# A minibinder against a CENP-V/GFA domain-containing protein

The site on this Vibrionaceae protein posed a problem of mixed chemistry: methionine, leucine and aromatic side chains, which favor burial, lay among charged and backbone groups that need polar partners. An 88-residue minibinder had to accommodate both. All structures and binding effects described here were computational predictions, not measurements.

Target: MPKQAAKQDTEPYYGQCQCGAVKFCITPPTSFCSHCHCYYCQQSHGAAFVTWVGSYEDKVDIQVSTNAKVQWYQSSEFSQRGFCSNCGSRMFFKSSMCLGELHVARALIAGDIDRQPEQHDFYDQNPKWSIAKDHLPAVMTTDEALARYKQIPNGK

Starting binder: MKAEFELLGYRVVLHVLGVEFKSREEVEEFLRQFKEQLADAIREQKRMGVRRYFFDVRARFGGRDYLFMVNAHLDEETNEFRVVAIKV

The predicted pose of the binder on its target:
Amino acid sequence: MPKQAAKQDTEPYYGQCQCGAVKFCITPPTSFCSHCHCYYCQQSHGAAFVTWVGSYEDKVDIQVSTNAKVQWYQSSEFSQRGFCSNCGSRMFFKSSMCLGELHVARALIAGDIDRQPEQHDFYDQNPKWSIAKDHLPAVMTTDEALARYKQIPNGK
Amino acid sequence: MKAEFELLGYRVVLHVLGVEFKSREEVEEFLRQFKEQLADAIREQKRMGVRRYFFDVRARFGGRDYLFMVNAHLDEETNEFRVVAIKV
Repeated sequence: MPKQAAKQDTEPYYGQCQCGAVKFCITPPTSFCSHCHCYYCQQSHGAAFVTWVGSYEDKVDIQVSTNAKVQWYQSSEFSQRGFCSNCGSRMFFKSSMCLGELHVARALIAGDIDRQPEQHDFYDQNPKWSIAKDHLPAVMTTDEALARYKQIPNGK
Repeated sequence: MKAEFELLGYRVVLHVLGVEFKSREEVEEFLRQFKEQLADAIREQKRMGVRRYFFDVRARFGGRDYLFMVNAHLDEETNEFRVVAIKV
């Protein structure tokens, strides 16, 4: 039986897509939790930002019902985004920039986990109609190469 | 390429992707330039109080200029930096 909410316990954290066809469990500890405001996260999730939980491919076990799959979209040269083929829930992210890591959308994880959000990433890309009011550090995209790879696909 | 070194009191594990180094001289030239820029980035990262930081690195070796996208992640359990650099 899975246990949730215990910050120091070694039991997995469980979650699923909206329809339940894709289920997962995460072996603690998680590696980070942050709010990503980049344009790709906004577009892929239809949201002002996505809260990601960092883990590793070998620590996230994914179980999929018959007739469903995790479908992967190559969202950039370096990154892929995983979603449920049945209901479309945007669930996972992996990237060459984060070797061996598998990031899981926090909203899909049931109960409490071993960390809270720690920072805002790419906050310069945050939409004006959604303003964070917390005190977490806000990291900006100031560098040329990073800005180039995080821009809206039909914009510059 | 993988490299491990000490910088600013931290152990750093670096993975460099997207480029083939043709000699140890090229690796040494890259690392000298990379460590300088990484040290600046780590200082900024610590000033901001964040554990993950993305920045660019520029390096010249083998008679050519290169640009890398870099992610530096401070692993709280080991107090080490995991760093990935990808040539763009």

Each step made replacements in the binder and was compared with the reference, the best design up to that point.

## The binder's sheet and adjoining loops

Step 1. R52Q+V84F was predicted to impair binding severely. Binder R52 had rested on target F32 and made a backbone hydrogen bond to target Q119, while V84 lay against target M97 and L99. The variant had no reliable pose, so lost charge and added bulk remained equally speculative causes.

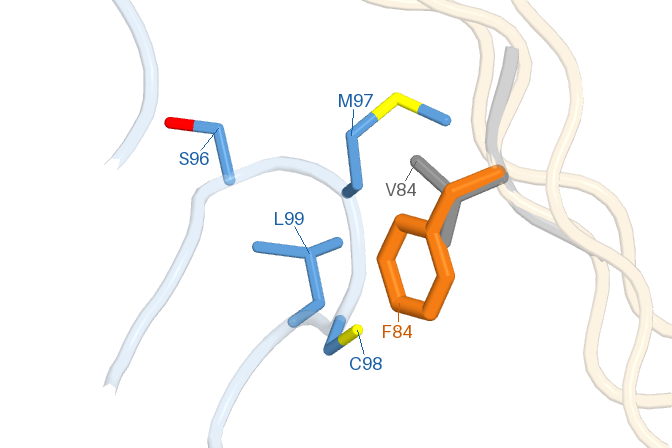
V84F overlaid on the reference pose near target M97 and L99, with the old side chain gray, the new one orange and target residues blue. Each close-up shows one of several predicted models, with close polar atoms joined by dashes; the description keeps to bonds found in a majority of the models.

Step 2. The computed outcome for R52L+L67Y was a large loss. Arginine again left the position beside target F32, and a larger, polar ring replaced the leucine against target A145. The complex could not be modelled with confidence.

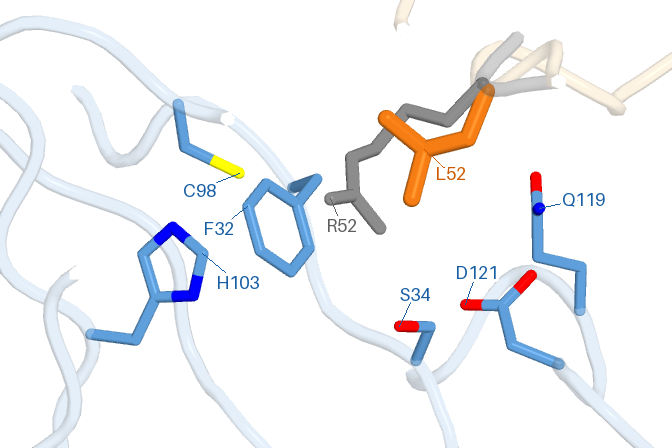
R52L overlaid on the reference pose near target F32 and Q119.

Step 3. Introducing E76K+V88M sharply decreased predicted affinity. Binder E76 had lacked a stable contact, and V88 had lain against target Y149. Without a dependable pose, the contacts could not explain the result.

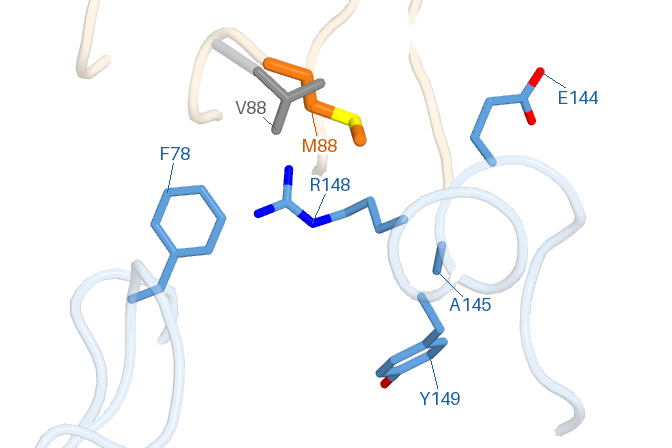
V88M near target F78, R148 and Y149.

Step 4. According to the prediction, F54Y+H73F bound better and became the reference. Binder Y54 kept the packing on target M97, F122 and L146, while F73 added target F32 to the existing contact with S31. Broader nonpolar contact may have outweighed the loss of binder N71's hydrogen bond to the target M97 backbone and binder R82's salt bridge with target E101. Neither replacement was tested alone.

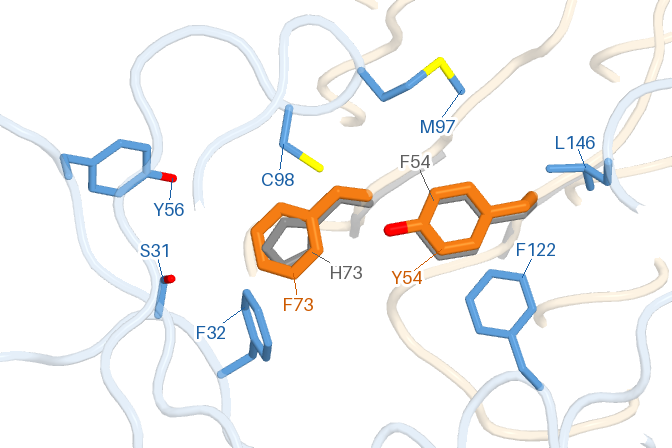
F54Y+H73F among target S31, F32, M97, F122 and L146.

Step 5. With L17I+Y53H, engagement was expected to be much weaker. Binder L17 had only grazed target S96, whereas Y53 had covered target V139. Histidine offers less nonpolar surface, but no credible pose emerged to support that explanation.

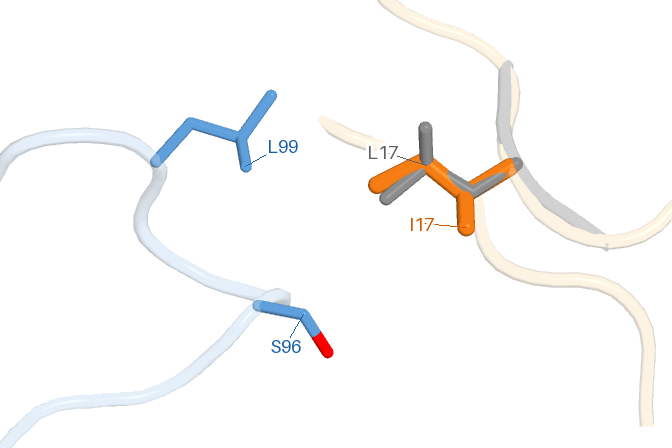
L17I overlaid on the reference pose near target S96 and L99.

Step 6. The modelled outcome for F55V+I86R was a wash, and it was not retained. Binder position 55 gave up faint contacts with target D143 and L146. R86 still packed on target F78 and M97 and now hydrogen-bonded to S96, suggesting that arginine's aliphatic stem could stand in for isoleucine.

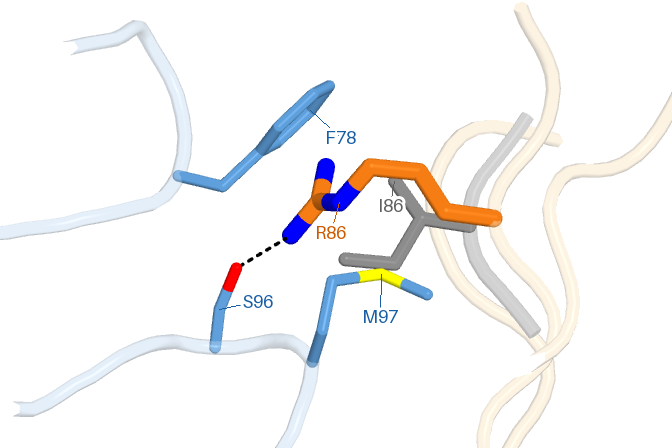
I86R beside target F78, S96 and M97.

## The target helix and the interface margins

Step 7. Introducing D56L+L67M increased predicted affinity, giving a new reference. Binder L56 kept contact with target A145 and removed a like-charge approach to D143, but gave up hydrogen bonds to target D143, E144 and A145. M67 made no lasting contact. Binder N71 regained its bond to target M97, while binder R58 lost its salt bridge with target E144. These mixed changes did not clearly explain the gain.

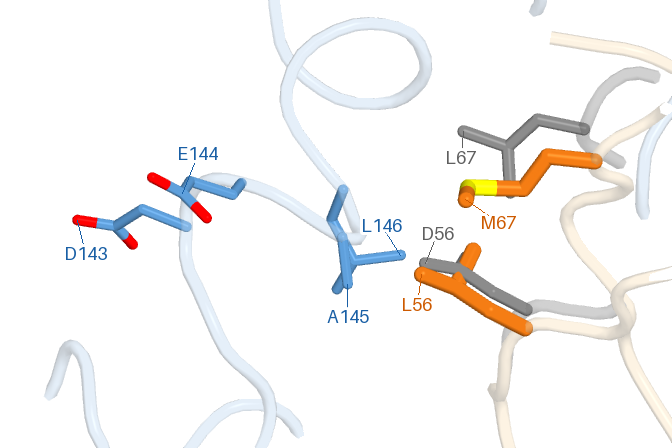
D56L+L67M beside target D143, E144, A145 and L146.

Step 8. R51Q+I86V was predicted to bind far worse than the reference. Binder Q51 kept the backbone bond to target Q119 but lost the salt bridge with E118 and the bond to the S31 backbone. The shorter V86 held target M97 but no longer reached F78 or S96. Either could have loosened the interface, which also lost packing at binder Y54, M69 and F73.

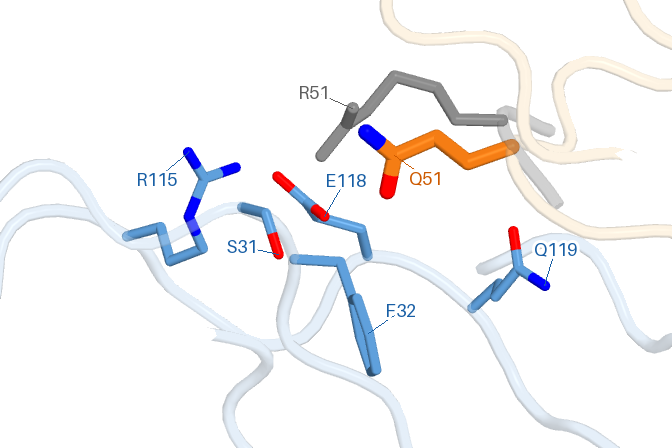
R51Q near target S31, R115, E118 and Q119.

Step 9. L17G+M48Y+E77L was expected to impair engagement. Binder L77 settled against target P29, but Y48, like the methionine, scarcely met target P137, and G17 lost a faint contact with target S96. Packing of binder V50 on target Q119 and of binder Y54 on target M97 also disappeared. Glycine may have destabilized its strand.

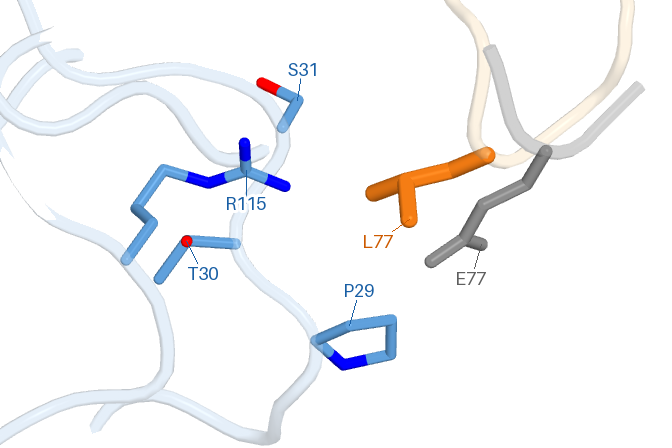
E77L near target P29, T30 and S31.

Step 10. The computed outcome for L56F+D75N was a loss. Binder F56 lay on target A145 as leucine had, so the larger ring found no new partner. N75 lost a marginal contact with target Y56. These small differences left the decline unexplained.

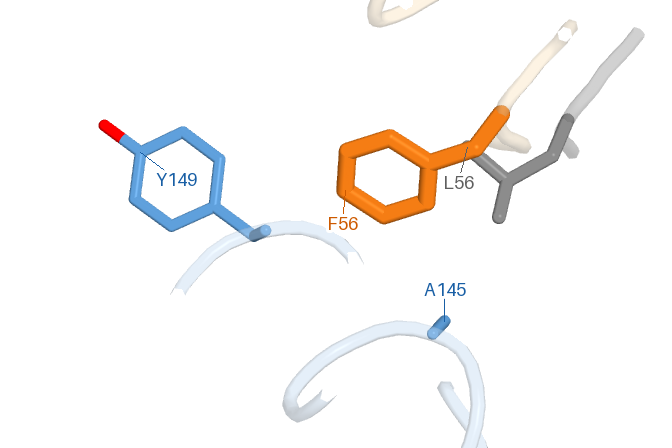
L56F near target A145 and Y149.

## The strand beside target Q119 and the central patch

Step 11. Introducing R52G+V70E greatly decreased predicted affinity. Binder R52 by now formed a salt bridge with target E101, which glycine could not supply. V70E put a charge on a strand position that had just brushed target M97. Either could have mattered, and no trustworthy pose was obtained.

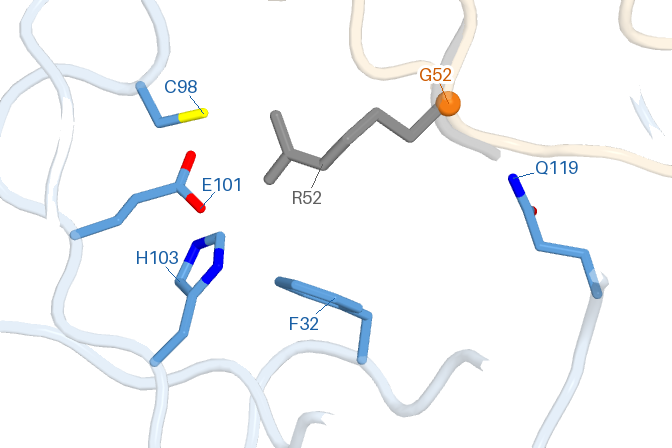
R52G overlaid on the reference pose near target F32, E101 and Q119.

Step 12. According to the prediction, G49Y+R52N bound far worse. Asparagine lacked the reach and charge for target E101, and tyrosine may have strained the binder loop where glycine had skirted target P137. The pose again remained uncertain.

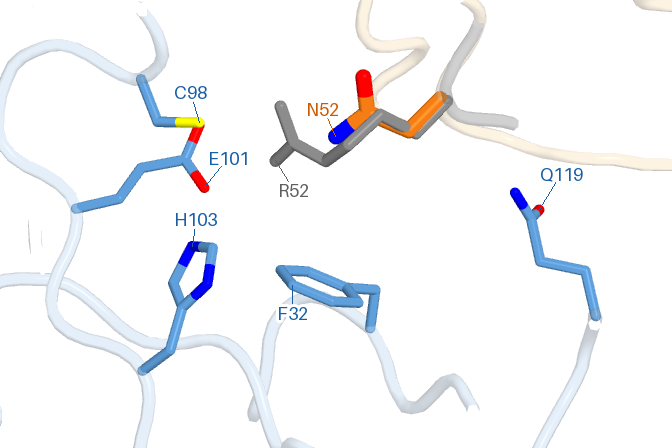
R52N overlaid on the reference pose near target F32, E101 and Q119.

Step 13. With R51L+F73Y, engagement was expected to fall steeply. Binder L51 retained only the backbone bond to target Q119, while Y73 traded packing on target S31 and F32 for a hydrogen bond to the S31 backbone. As in step 8, relief from the like charge of target R115 apparently did not offset losing the E118 salt bridge, although F73Y may have contributed.

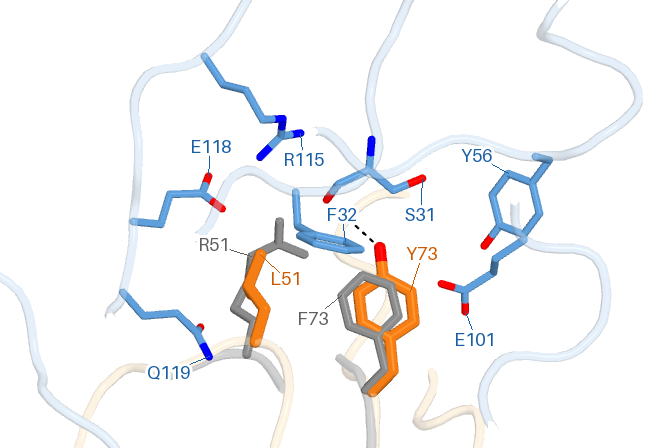
R51L+F73Y near target S31, F32, R115, E118 and Q119.

Step 14. The modelled outcome for R52H+Y54L+V84Y was a large loss, with a shifted pose. Binder H52 packed on target F32 and hydrogen-bonded to S34 and D121, but lost the E101 salt bridge. L54 exchanged target M97 for Y149, and Y84 added contacts with target C98 and E101. The new contacts evidently did not compensate, perhaps because the shift cost binder H15, R51 and E76 interactions of their own.

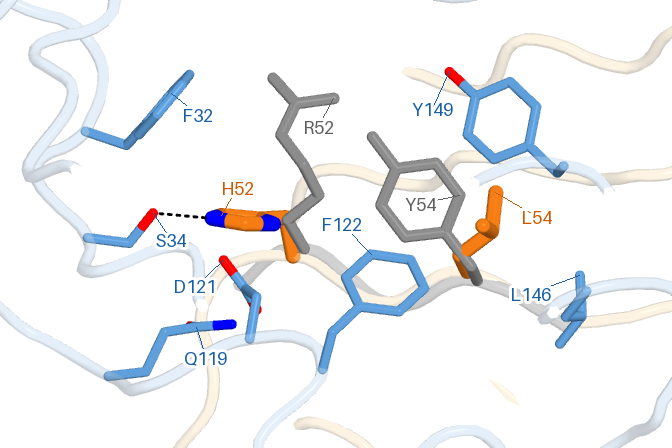
R52H+Y54L near target F32, S34, D121, F122 and Y149.

## The start of the target helix and the charged rim

Step 15. Introducing Q45M+L56D+K87E increased predicted affinity, and all three replacements were carried forward. Binder positions 45 and 87 had no stable target contact before or after. The restored D56 hydrogen-bonded to the backbone of target E144 and A145, plausibly capping the helix, whose first amides lack partners, despite the nearby charge of D143. Binder M67 and M69 also gained packing on target A145. Because steps 7 and 15 both brought gains while making opposite changes at position 56, the accompanying replacements probably mattered.

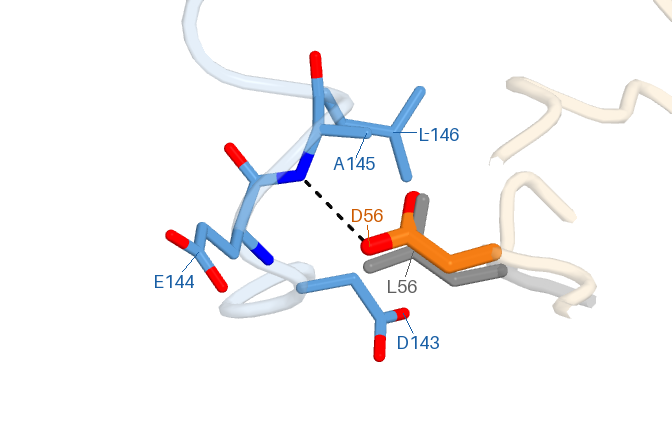
L56D beside target D143, E144, A145 and L146.

Step 16. R52L+Y54T+E76P was predicted to bind far worse, with no reliable pose. It removed the salt bridges of binder R52 with target E101 and binder E76 with target R115. Threonine was also probably too small to cover target M97, F122, L146 and Y149 as tyrosine had.

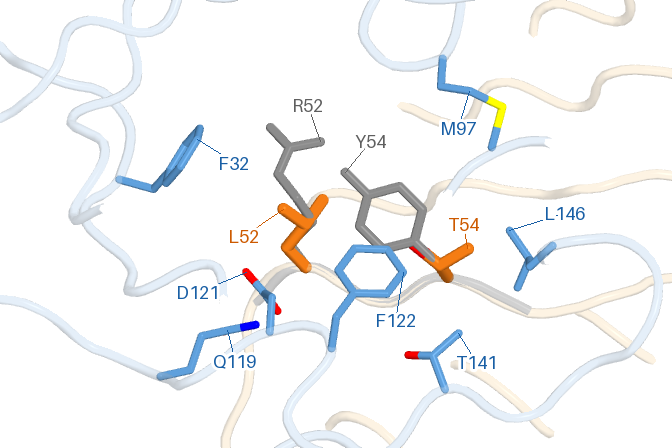
Y54T+R52L overlaid on the reference pose near target F32, M97, F122 and L146.

Step 17. R52L+E76D+R82N was expected to impair engagement severely. Besides removing binder R52, it shortened the acid facing target R115 and replaced the arginine that packed and hydrogen-bonded against target Y56. No convincing pose was found to separate these effects.

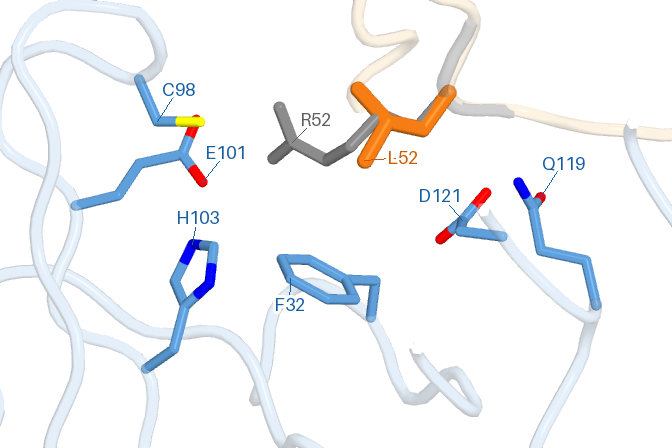
R52L overlaid on the reference pose near target F32, E101 and Q119.

## The complete interface

The best design came from step 15 and carried Q45M+F54Y+L67M+H73F+K87E. It had a confidently modelled interface and was predicted to bind far better than the starting binder.

Final binder: MKAEFELLGYRVVLHVLGVEFKSREEVEEFLRQFKEQLADAIREMKRMGVRRYYFDVRARFGGRDYMFMVNAFLDEETNEFRVVAIEV

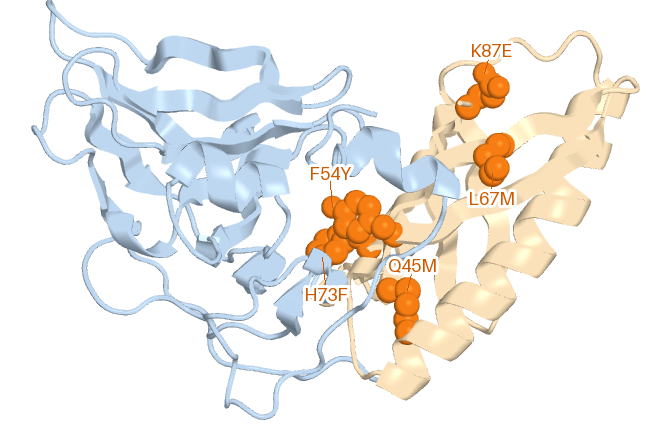
The final complex, with the target pale blue, the binder pale orange and side chains that differ from the start as orange spheres.

The predictions favored a nonpolar center. An aromatic ring at binder position 54 and methionine at 69 together covered target F78, M97, F122, L146 and Y149. Binder V84 and I86 completed the cover of target M97, although arginine appeared tolerable at 86. Phenylalanine at binder position 73 suited target S31 and F32, and binder V50 and Y53 covered target V139.

At the rim, the predictions favored complementary charges: binder R51 with target E118, R52 with E101, R58 with E144, and E76 with R115. Both R51 and R52 also bonded to target Q119 through the backbone. At the start of the target helix, the best design paired binder D56 with M67, though leucine at 56 was also accommodated.

The clearest thing to avoid was replacing binder R51 or R52, since every such variant was predicted to be far worse. Smaller side chains at 54 or 86, and aromatic ones at 84, also appeared only in losing variants. Because replacements always came in combination, these preferences remained inferences about individual positions.